# A nanobody against a UTRA domain

The target was a UTRA domain-containing protein from Enterobacteriaceae.

Target sequence: QTLAPLIAVTPSTELYRITGWGALEGHKVFYHETYINLEVAPGFIEQLENHSFSSVWEKCYQKETVVKKLIFKPVRMPGDISKYLGGSAGMPAILIEKHRADQQGNIVQIDIEYWRF

Starting nanobody, numbered sequentially: QVQLQESGGGLVQAGGSLRLTCALSERIDSVSNLGWFRQPPGKEREFVASLAVVTGRTHYTDSVKGRFTISRDNAENTLYLQMNSLKTEDTAVYYCAAFASTNPFSFSYYIYWGQGTQVTVSS

This is the structural model for those sequences.
């Protein structure tokens, strides 16, 4: 479907969206959007400097996160993302959507990733 | 290295408007995210607004939705924050930030911060 329904974990939750890409040997191979629940982790963003998301959760917020839901499906790459990765609009991609929960089962992070073949 | 410089802050009466400008030393498409943060007096720095460079998608903290607008001008390498209907609670030092990905396998980032610009909203 579209990206719009992917961001809500609760109606009142304050979310922060961070996006990025990854490259292999100088070629961009994926694009991601990651959503962080800033209500439970207000200083999270500043801690990302040279730390992974999971490391920040564990070390700064004492949360062991687990993937509670994983969606893995072939899609057509959205046009703006495919141009950015150096491909054609609608090129094939794998969509990976991960919902990460803390020890109490509350969703604290959602990752939306588009990988080119 | 990305250097960021904010301008456009100042003193304004409640209900008024200000437009903050952030000049980047590099092209906007060299980073993945742009954002505005603010530090109110005696408080920690907090998120205000962000913009995903590739898609143009924006996000706002709830207290500024409908009043603040983040935007950019790629040709001028400039990020903006239009602040309308200002409230005394918006008083803070405002910082722009740029996020550059450093490690594709761990999603690590360098975060480049500006020096800040003071916004003071008087009643």
């Amino acid at each position: 479907q579209t990206l719009a329904p992917l961001i809500a974990v609760t109606p009142s939750t304050e979310l922060y969206r961070i996006t990025g890409w990854g490259a292999l040997e100088g070629h961009k191979v994926f694009y991601h959007e990651t959503y962080i629940n800033l209500e439970v982790a207000p200083g999270f963003i500043e801690q990302l400097e040279n730390h992974s998301f999971s490391s920040v959760w564990e070390k700064c917020y004492q949360k062991e996160t687990v993937v509670k839901k994983l969606i893995f499906k072939p899609v057509r790459m959205p046009g703006d993302i495919s141009k950015y990765l150096g491909g054609s609009a609608g090129m094939p991609a794998i969509l990976i959507e991960k919902h990460r929960a803390d020890q109490q089962g509350n969703i604290v992070q959602i990752d939306i990733e588009y990988w080119r073949f | 290295q990305v250097q960021l410089q904010e301008s456009g802050g100042g003193l304004v009466q409640a209900g008024g408007s200000l437009r903050l400008t952030c000049a980047l030393s590099e092209r906007i498409d060299s980073v993945s995210n742009l954002g505005w943060f603010r530090q109110p007096p005696g408080k920690e720095r907090e998120f205000v607004a962000s913009l995903a460079v590739v898609t143009g998608r924006t996000h706002y903290t709830d207290s500024v939705k409908g009043r603040f607008t983040i935007s950019r001008d790629n040709a001028e390498n400039t990020l903006y924050l239009q602040m309308n209907s200002l409230k005394t609670e918006d008083t803070a030092v405002y910082y722009c930030a740029a996020f550059a990905s450093t490690n594709p396998f761990s999603f690590s980032y360098y975060i480049y911060w500006g020096q800040g610009t003071q916004v003071t909203v008087s009643s």

All structures and binding outcomes here were predicted by computation, and none was measured in an assay.

## The CDR1 and CDR2 contacts

The first step, S50I+H59Y, changed two CDR2 residues. S50 had rested against the target's Y16, while H59 lay on its L15 and hydrogen-bonded to that residue's backbone. The pair was expected to weaken binding, and the starting design remained the incumbent. The variant could not be placed with confidence. Both new side chains were larger and may have crowded the target strand, though neither was tested alone.

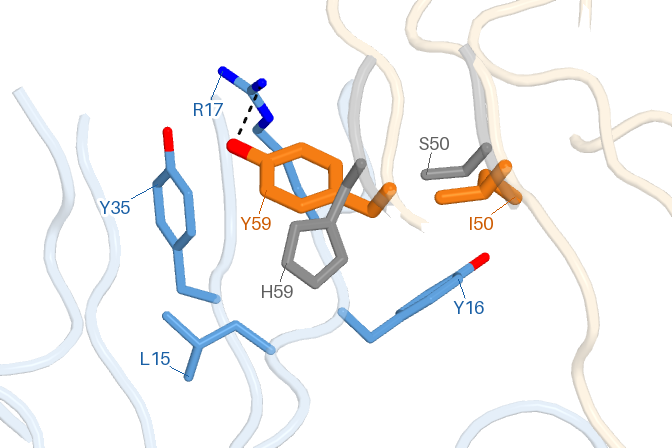
S50I+H59Y beside the target's L15, Y16, R17 and Y35, with old side chains in gray, new ones in orange and target residues in blue. The close-ups each come from a single predicted structure, whose polar contacts are dashed; some don't hold up in repeat predictions, and the text doesn't count them.

In CDR1, V31 only grazed the target's W21. The swap V31F was made, and the predicted outcome was a decline in binding. No reliable pose emerged to explain it, but a nearby tryptophan was evidently not enough to make an added aromatic ring useful.

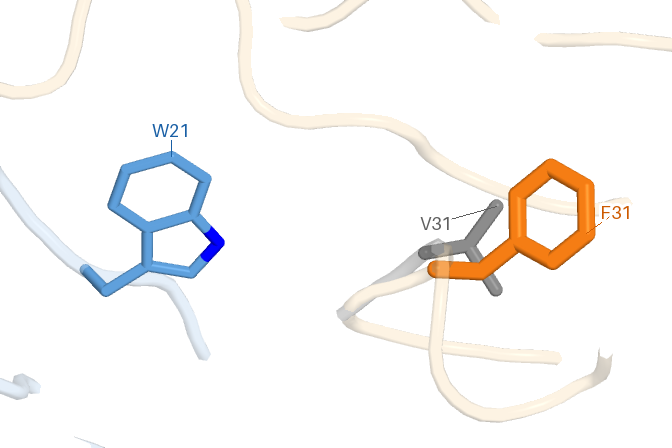
V31F near the target's W21.

D29P replaced a CDR1 residue that had no stable contact with the target. When evaluated, it hurt predicted binding and left the pose uncertain. With no contact to lose, the cause may have been internal: proline restricts the backbone and could have altered the loop's shape.

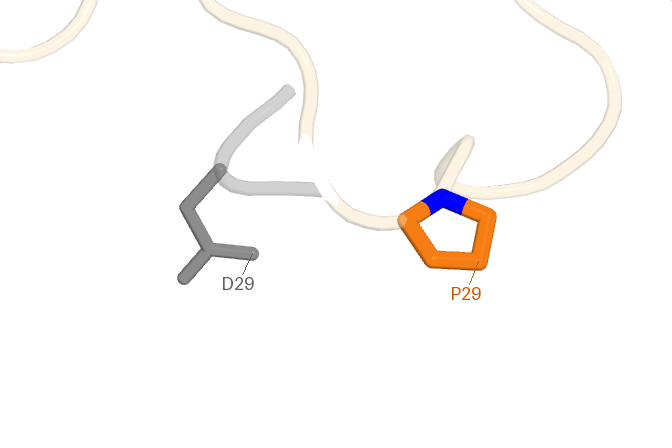
D29P laid onto the incumbent's pose, with no target residue close enough to be drawn.

S32N+V54Y involved both loops. S32 had touched the target's W21 and hydrogen-bonded to T19 through both backbone and side chain, and V54 had nestled against the target's Y31 and Y84. The computed verdict was a probable impairment. The variant had no dependable placement, and either enlarged side chain might have disturbed a close fit.

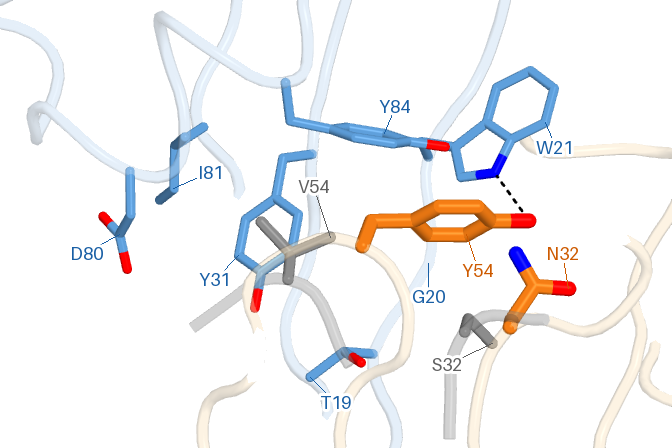
S32N+V54Y with the target's T19, W21, Y31 and Y84.

V54A shortened the same valine beside the target's Y31 and Y84. Compared with the incumbent, the computed outcome was negative for binding, again without a trustworthy pose. This single swap suggested that valine's branched surface mattered: alanine probably filled too little of the space, whereas tyrosine may have overfilled it.

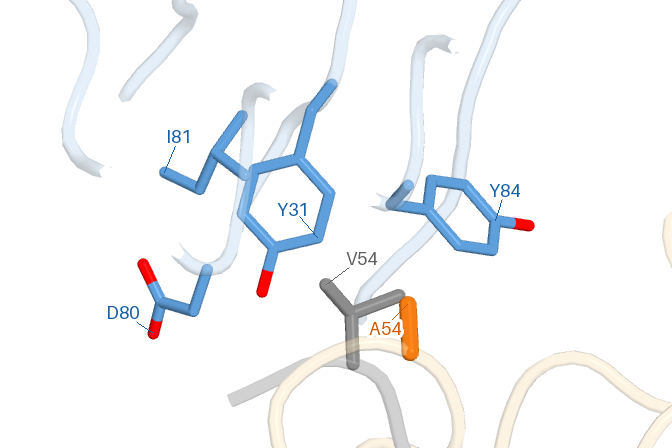
V54A among the target's Y31, D80, I81 and Y84.

D29H+S101K combined the noncontacting CDR1 aspartate with a CDR3 serine that just brushed the target's W21. These swaps were expected to weaken binding and were dropped. The pose was unresolved, and the sparse original contacts did not explain the loss.

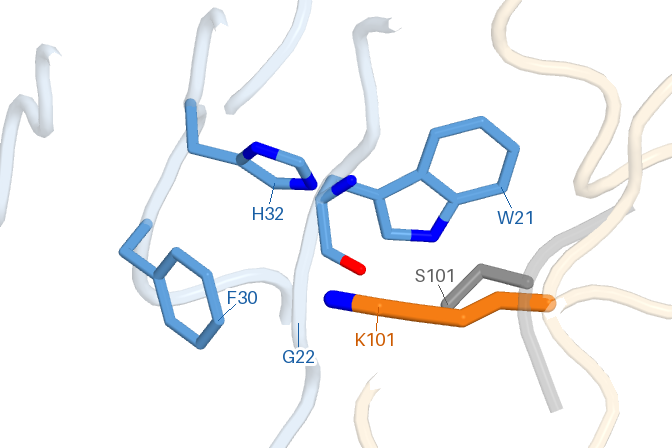
S101K laid onto the incumbent's pose, near the target's W21, G22, F30 and H32.

Next came S32Y+N33M. Both original residues had hydrogen-bonded to the target's T19, with S32 also touching W21 and N33 lying against I18 and T19. The predicted result was a decline, and no convincing complex formed in the model. Methionine cannot reproduce asparagine's hydrogen bonds, and tyrosine holds its hydroxyl much farther out than serine, so either could have disrupted the pairing with the target strand.

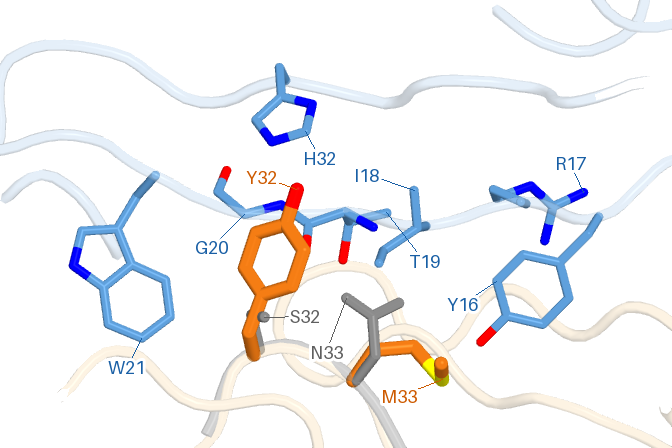
S32Y+N33M laid onto the incumbent's pose, along the target's I18, T19, G20 and W21.

S30F enlarged another CDR1 residue at the fringe of the target's W21. It hurt binding in the prediction, and its position on the target was unclear. As with V31F, the old contact was too slight to account for the result.

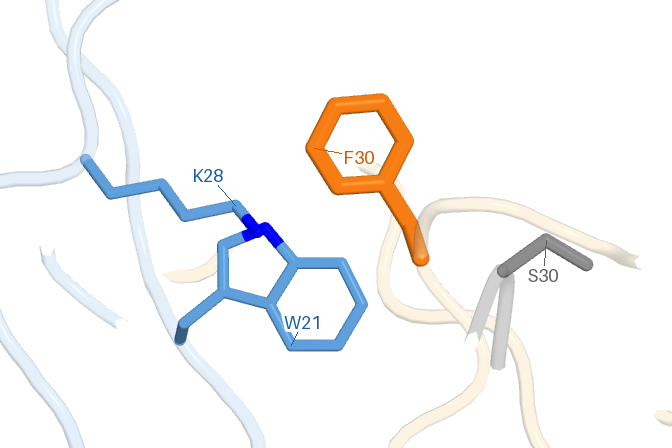
S30F near the target's W21 and K28.

S30D+S32A altered that peripheral serine together with the one bonded to the target's T19. The modelled effect was a probable impairment, so the starting design still stood. No firm pose was obtained. Removing the hydroxyl of S32 may have cost a hydrogen bond, but the added charge at position 30 could also have been responsible.

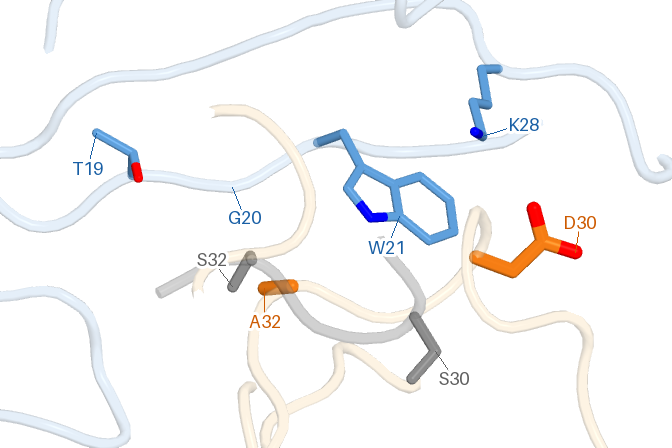
S30D+S32A with the target's T19, G20, W21 and K28.

## The CDR2 side of the interface

T55R changed a CDR2 threonine that lay in only marginal contact with the target's Y31, E33, D80 and I81. The computed comparison was positive for binding, and the variant became the incumbent. R55 formed salt bridges with the target's E33 and D80 and pressed against D80 and I81. Its length and positive charge probably let it engage acids that threonine could not, outweighing the like charge of the target's nearby R17. The gain came despite the binder's R57 and R45 losing their salt bridges to the target's E33 and E46, respectively.

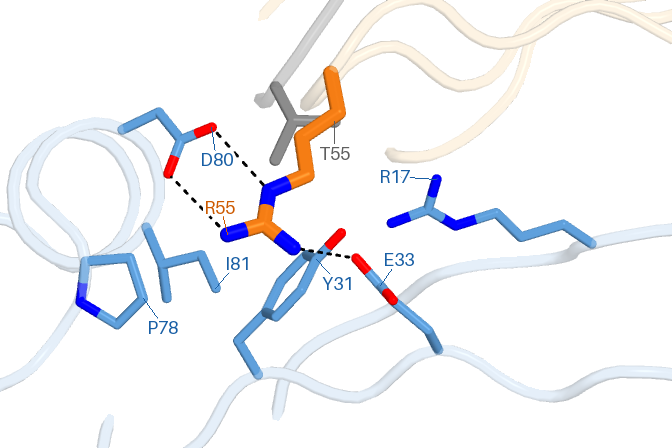
T55R among the target's R17, Y31, E33, D80 and I81.

In this incumbent, H59 leaned on the target's Y16. H59V was expected to weaken binding and was not kept. Valine still reached Y16 and added the target's E14, but elsewhere the binder's F99 lost contact with I18 and its Y109 with L48. The swap may have shifted the binder enough to loosen that hydrophobic packing.

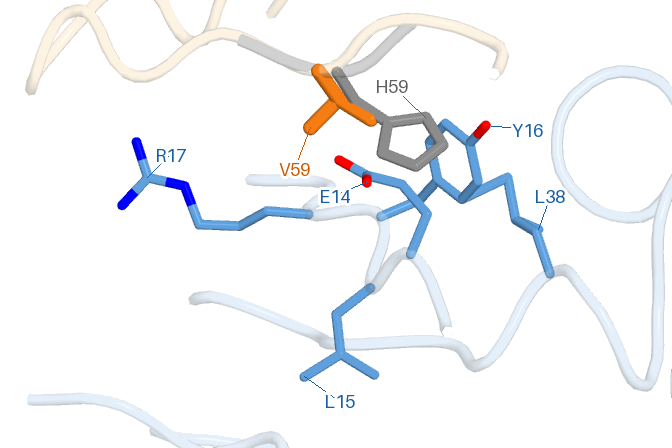
H59V beside the target's E14, L15, Y16 and L38.

## CDR3 and its neighbours

The following step made two CDR3 swaps, Y109D+I111V. Y109 had lain against the target's I18, T19, L48 and F53 while hydrogen-bonding to H32 and the T19 backbone, and I111 had touched the target's E49. The predicted outcome was a steep decline, with no credible pose. Putting a short, charged side chain in a largely hydrophobic site was the likelier cause, although the two swaps were not separated.

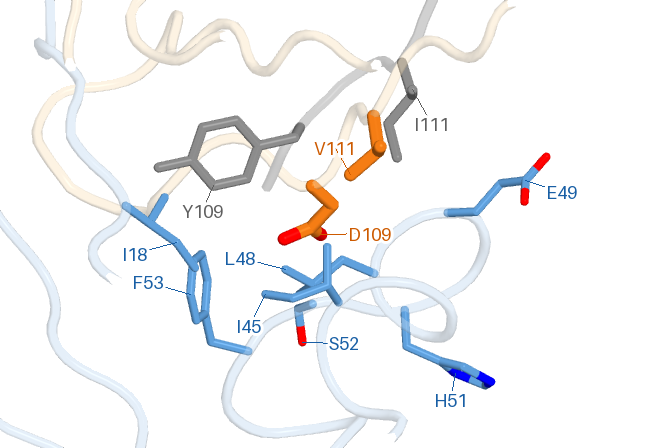
Y109D+I111V with the target's I18, L48, E49 and F53.

N33F+F107S added a ring to CDR1 and removed one from CDR3. N33 had touched the target's I18 and hydrogen-bonded to T19, while F107 had sat among the target's F30, H32, F53 and E113. The combination badly hurt predicted binding and could not be positioned reliably. It removed both a polar anchor and an aromatic contact, with no obvious substitute for either, so their shares of the loss were unknown.

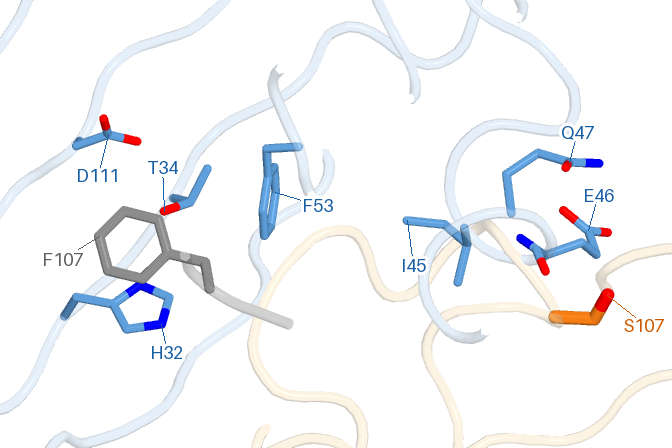
F107S laid onto the incumbent's pose, with the target's H32, T34, F53 and D111.

R55T+P104G reverted the arginine that bridged to the target's E33 and D80, and replaced a CDR3 proline resting on the target's G22 and F30. The computed verdict was a probable impairment, and the incumbent kept R55. T55 contacted only the target's Y31, and G104 merely skimmed G22, A23 and F30. Losing the salt bridges plausibly undid the earlier gain, and glycine's reduced packing may have contributed.

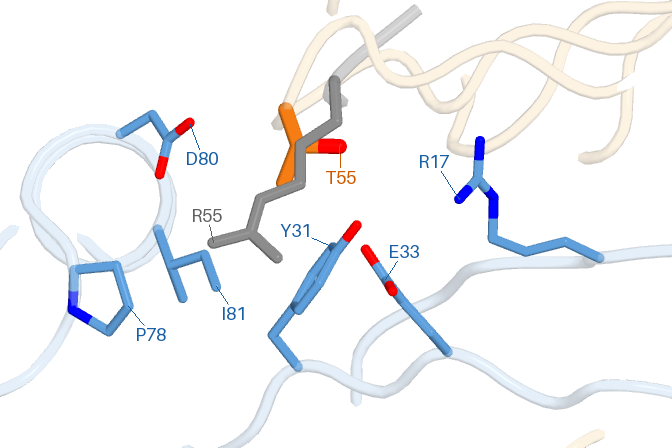
R55T among the target's R17, Y31, E33, D80 and I81.

P104F+F107G changed the proline on the target's G22 and F30 along with the phenylalanine among its F30, H32, F53 and E113. Against the incumbent, the computed outcome was strongly positive for binding, and both swaps were carried forward. The pose shifted. F104 packed against the target's F30 and F53 and made a backbone-to-backbone hydrogen bond with W21, while G107 had no lasting contact.

In effect, the ring had moved along the loop and still served the same aromatic patch, which the variant carrying F107S had lacked a replacement ring to do. Glycine may have supplied room and flexibility, and removing proline freed a backbone NH for hydrogen bonding. The credit belonged to the pair.

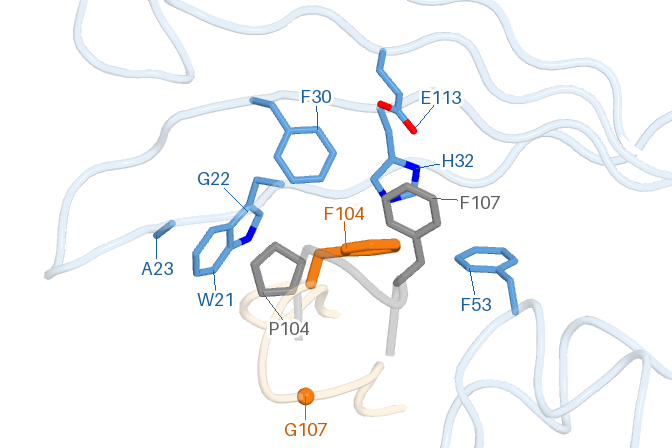
P104F+F107G with the target's W21, G22, F30, H32 and F53.

F105L+S108G continued along CDR3. F105 had covered the target's G22, A23, L24, F30 and W115, and S108 had hydrogen-bonded to the backbone of its E49. The swaps were expected to improve binding and were adopted. L105 retained only the target's L24 and F30, and G108 made glancing contacts around N50. However, the binder's S101 now touched G20 and hydrogen-bonded to the W21 backbone, and its S32 regained a bond to the T19 backbone that had been lost in the previous step, though its Y109 lost the bond to H32. A slimmer, more flexible loop may have settled more closely against the target strand.

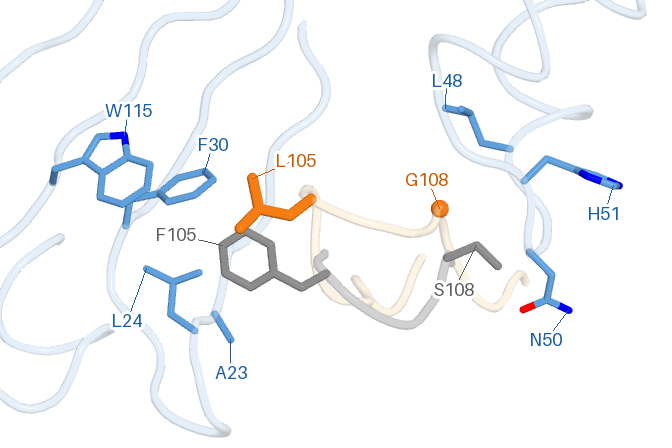
F105L+S108G with the target's A23, L24, F30, L48 and N50.

## The assembled interface

The best design carried T55R+P104F+F105L+F107G+S108G. It was predicted to bind far better than the starting nanobody, and its interface was modelled with confidence.

Final sequence: QVQLQESGGGLVQAGGSLRLTCALSERIDSVSNLGWFRQPPGKEREFVASLAVVRGRTHYTDSVKGRFTISRDNAENTLYLQMNSLKTEDTAVYYCAAFASTNFLSGGYYIYWGQGTQVTVSS

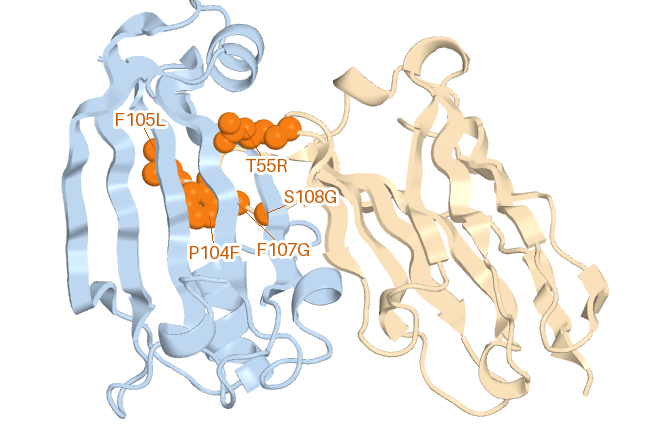
The whole final complex, with the target in pale blue, the binder in pale orange and side chains that differ from the start as orange spheres.

The predictions favored compact polar side chains along the target's T19 to W21 strand, supplied by the binder's S32, N33 and S101. In CDR2, they favored a medium-sized hydrophobic residue, V54, against the target's Y31 and Y84, and a long cation, R55, reaching D80, with the binder's R57 pairing with E33 in the final complex. The binder's S50 and H59 were best left in place beside the target's Y16.

In CDR3, the favored arrangement put two rings against the target: F104 on F30, H32 and F53, and Y109 on I18, L48 and F53. Leucine at binder position 105 and glycines at 107 and 108 accompanied them. The models disfavored bulky swaps in CDR1, proline at 29, alanine at 54 and valine at 59. They were least tolerant of the paired swaps that put a charge at 109 or stripped the ring from 107 without providing another nearby.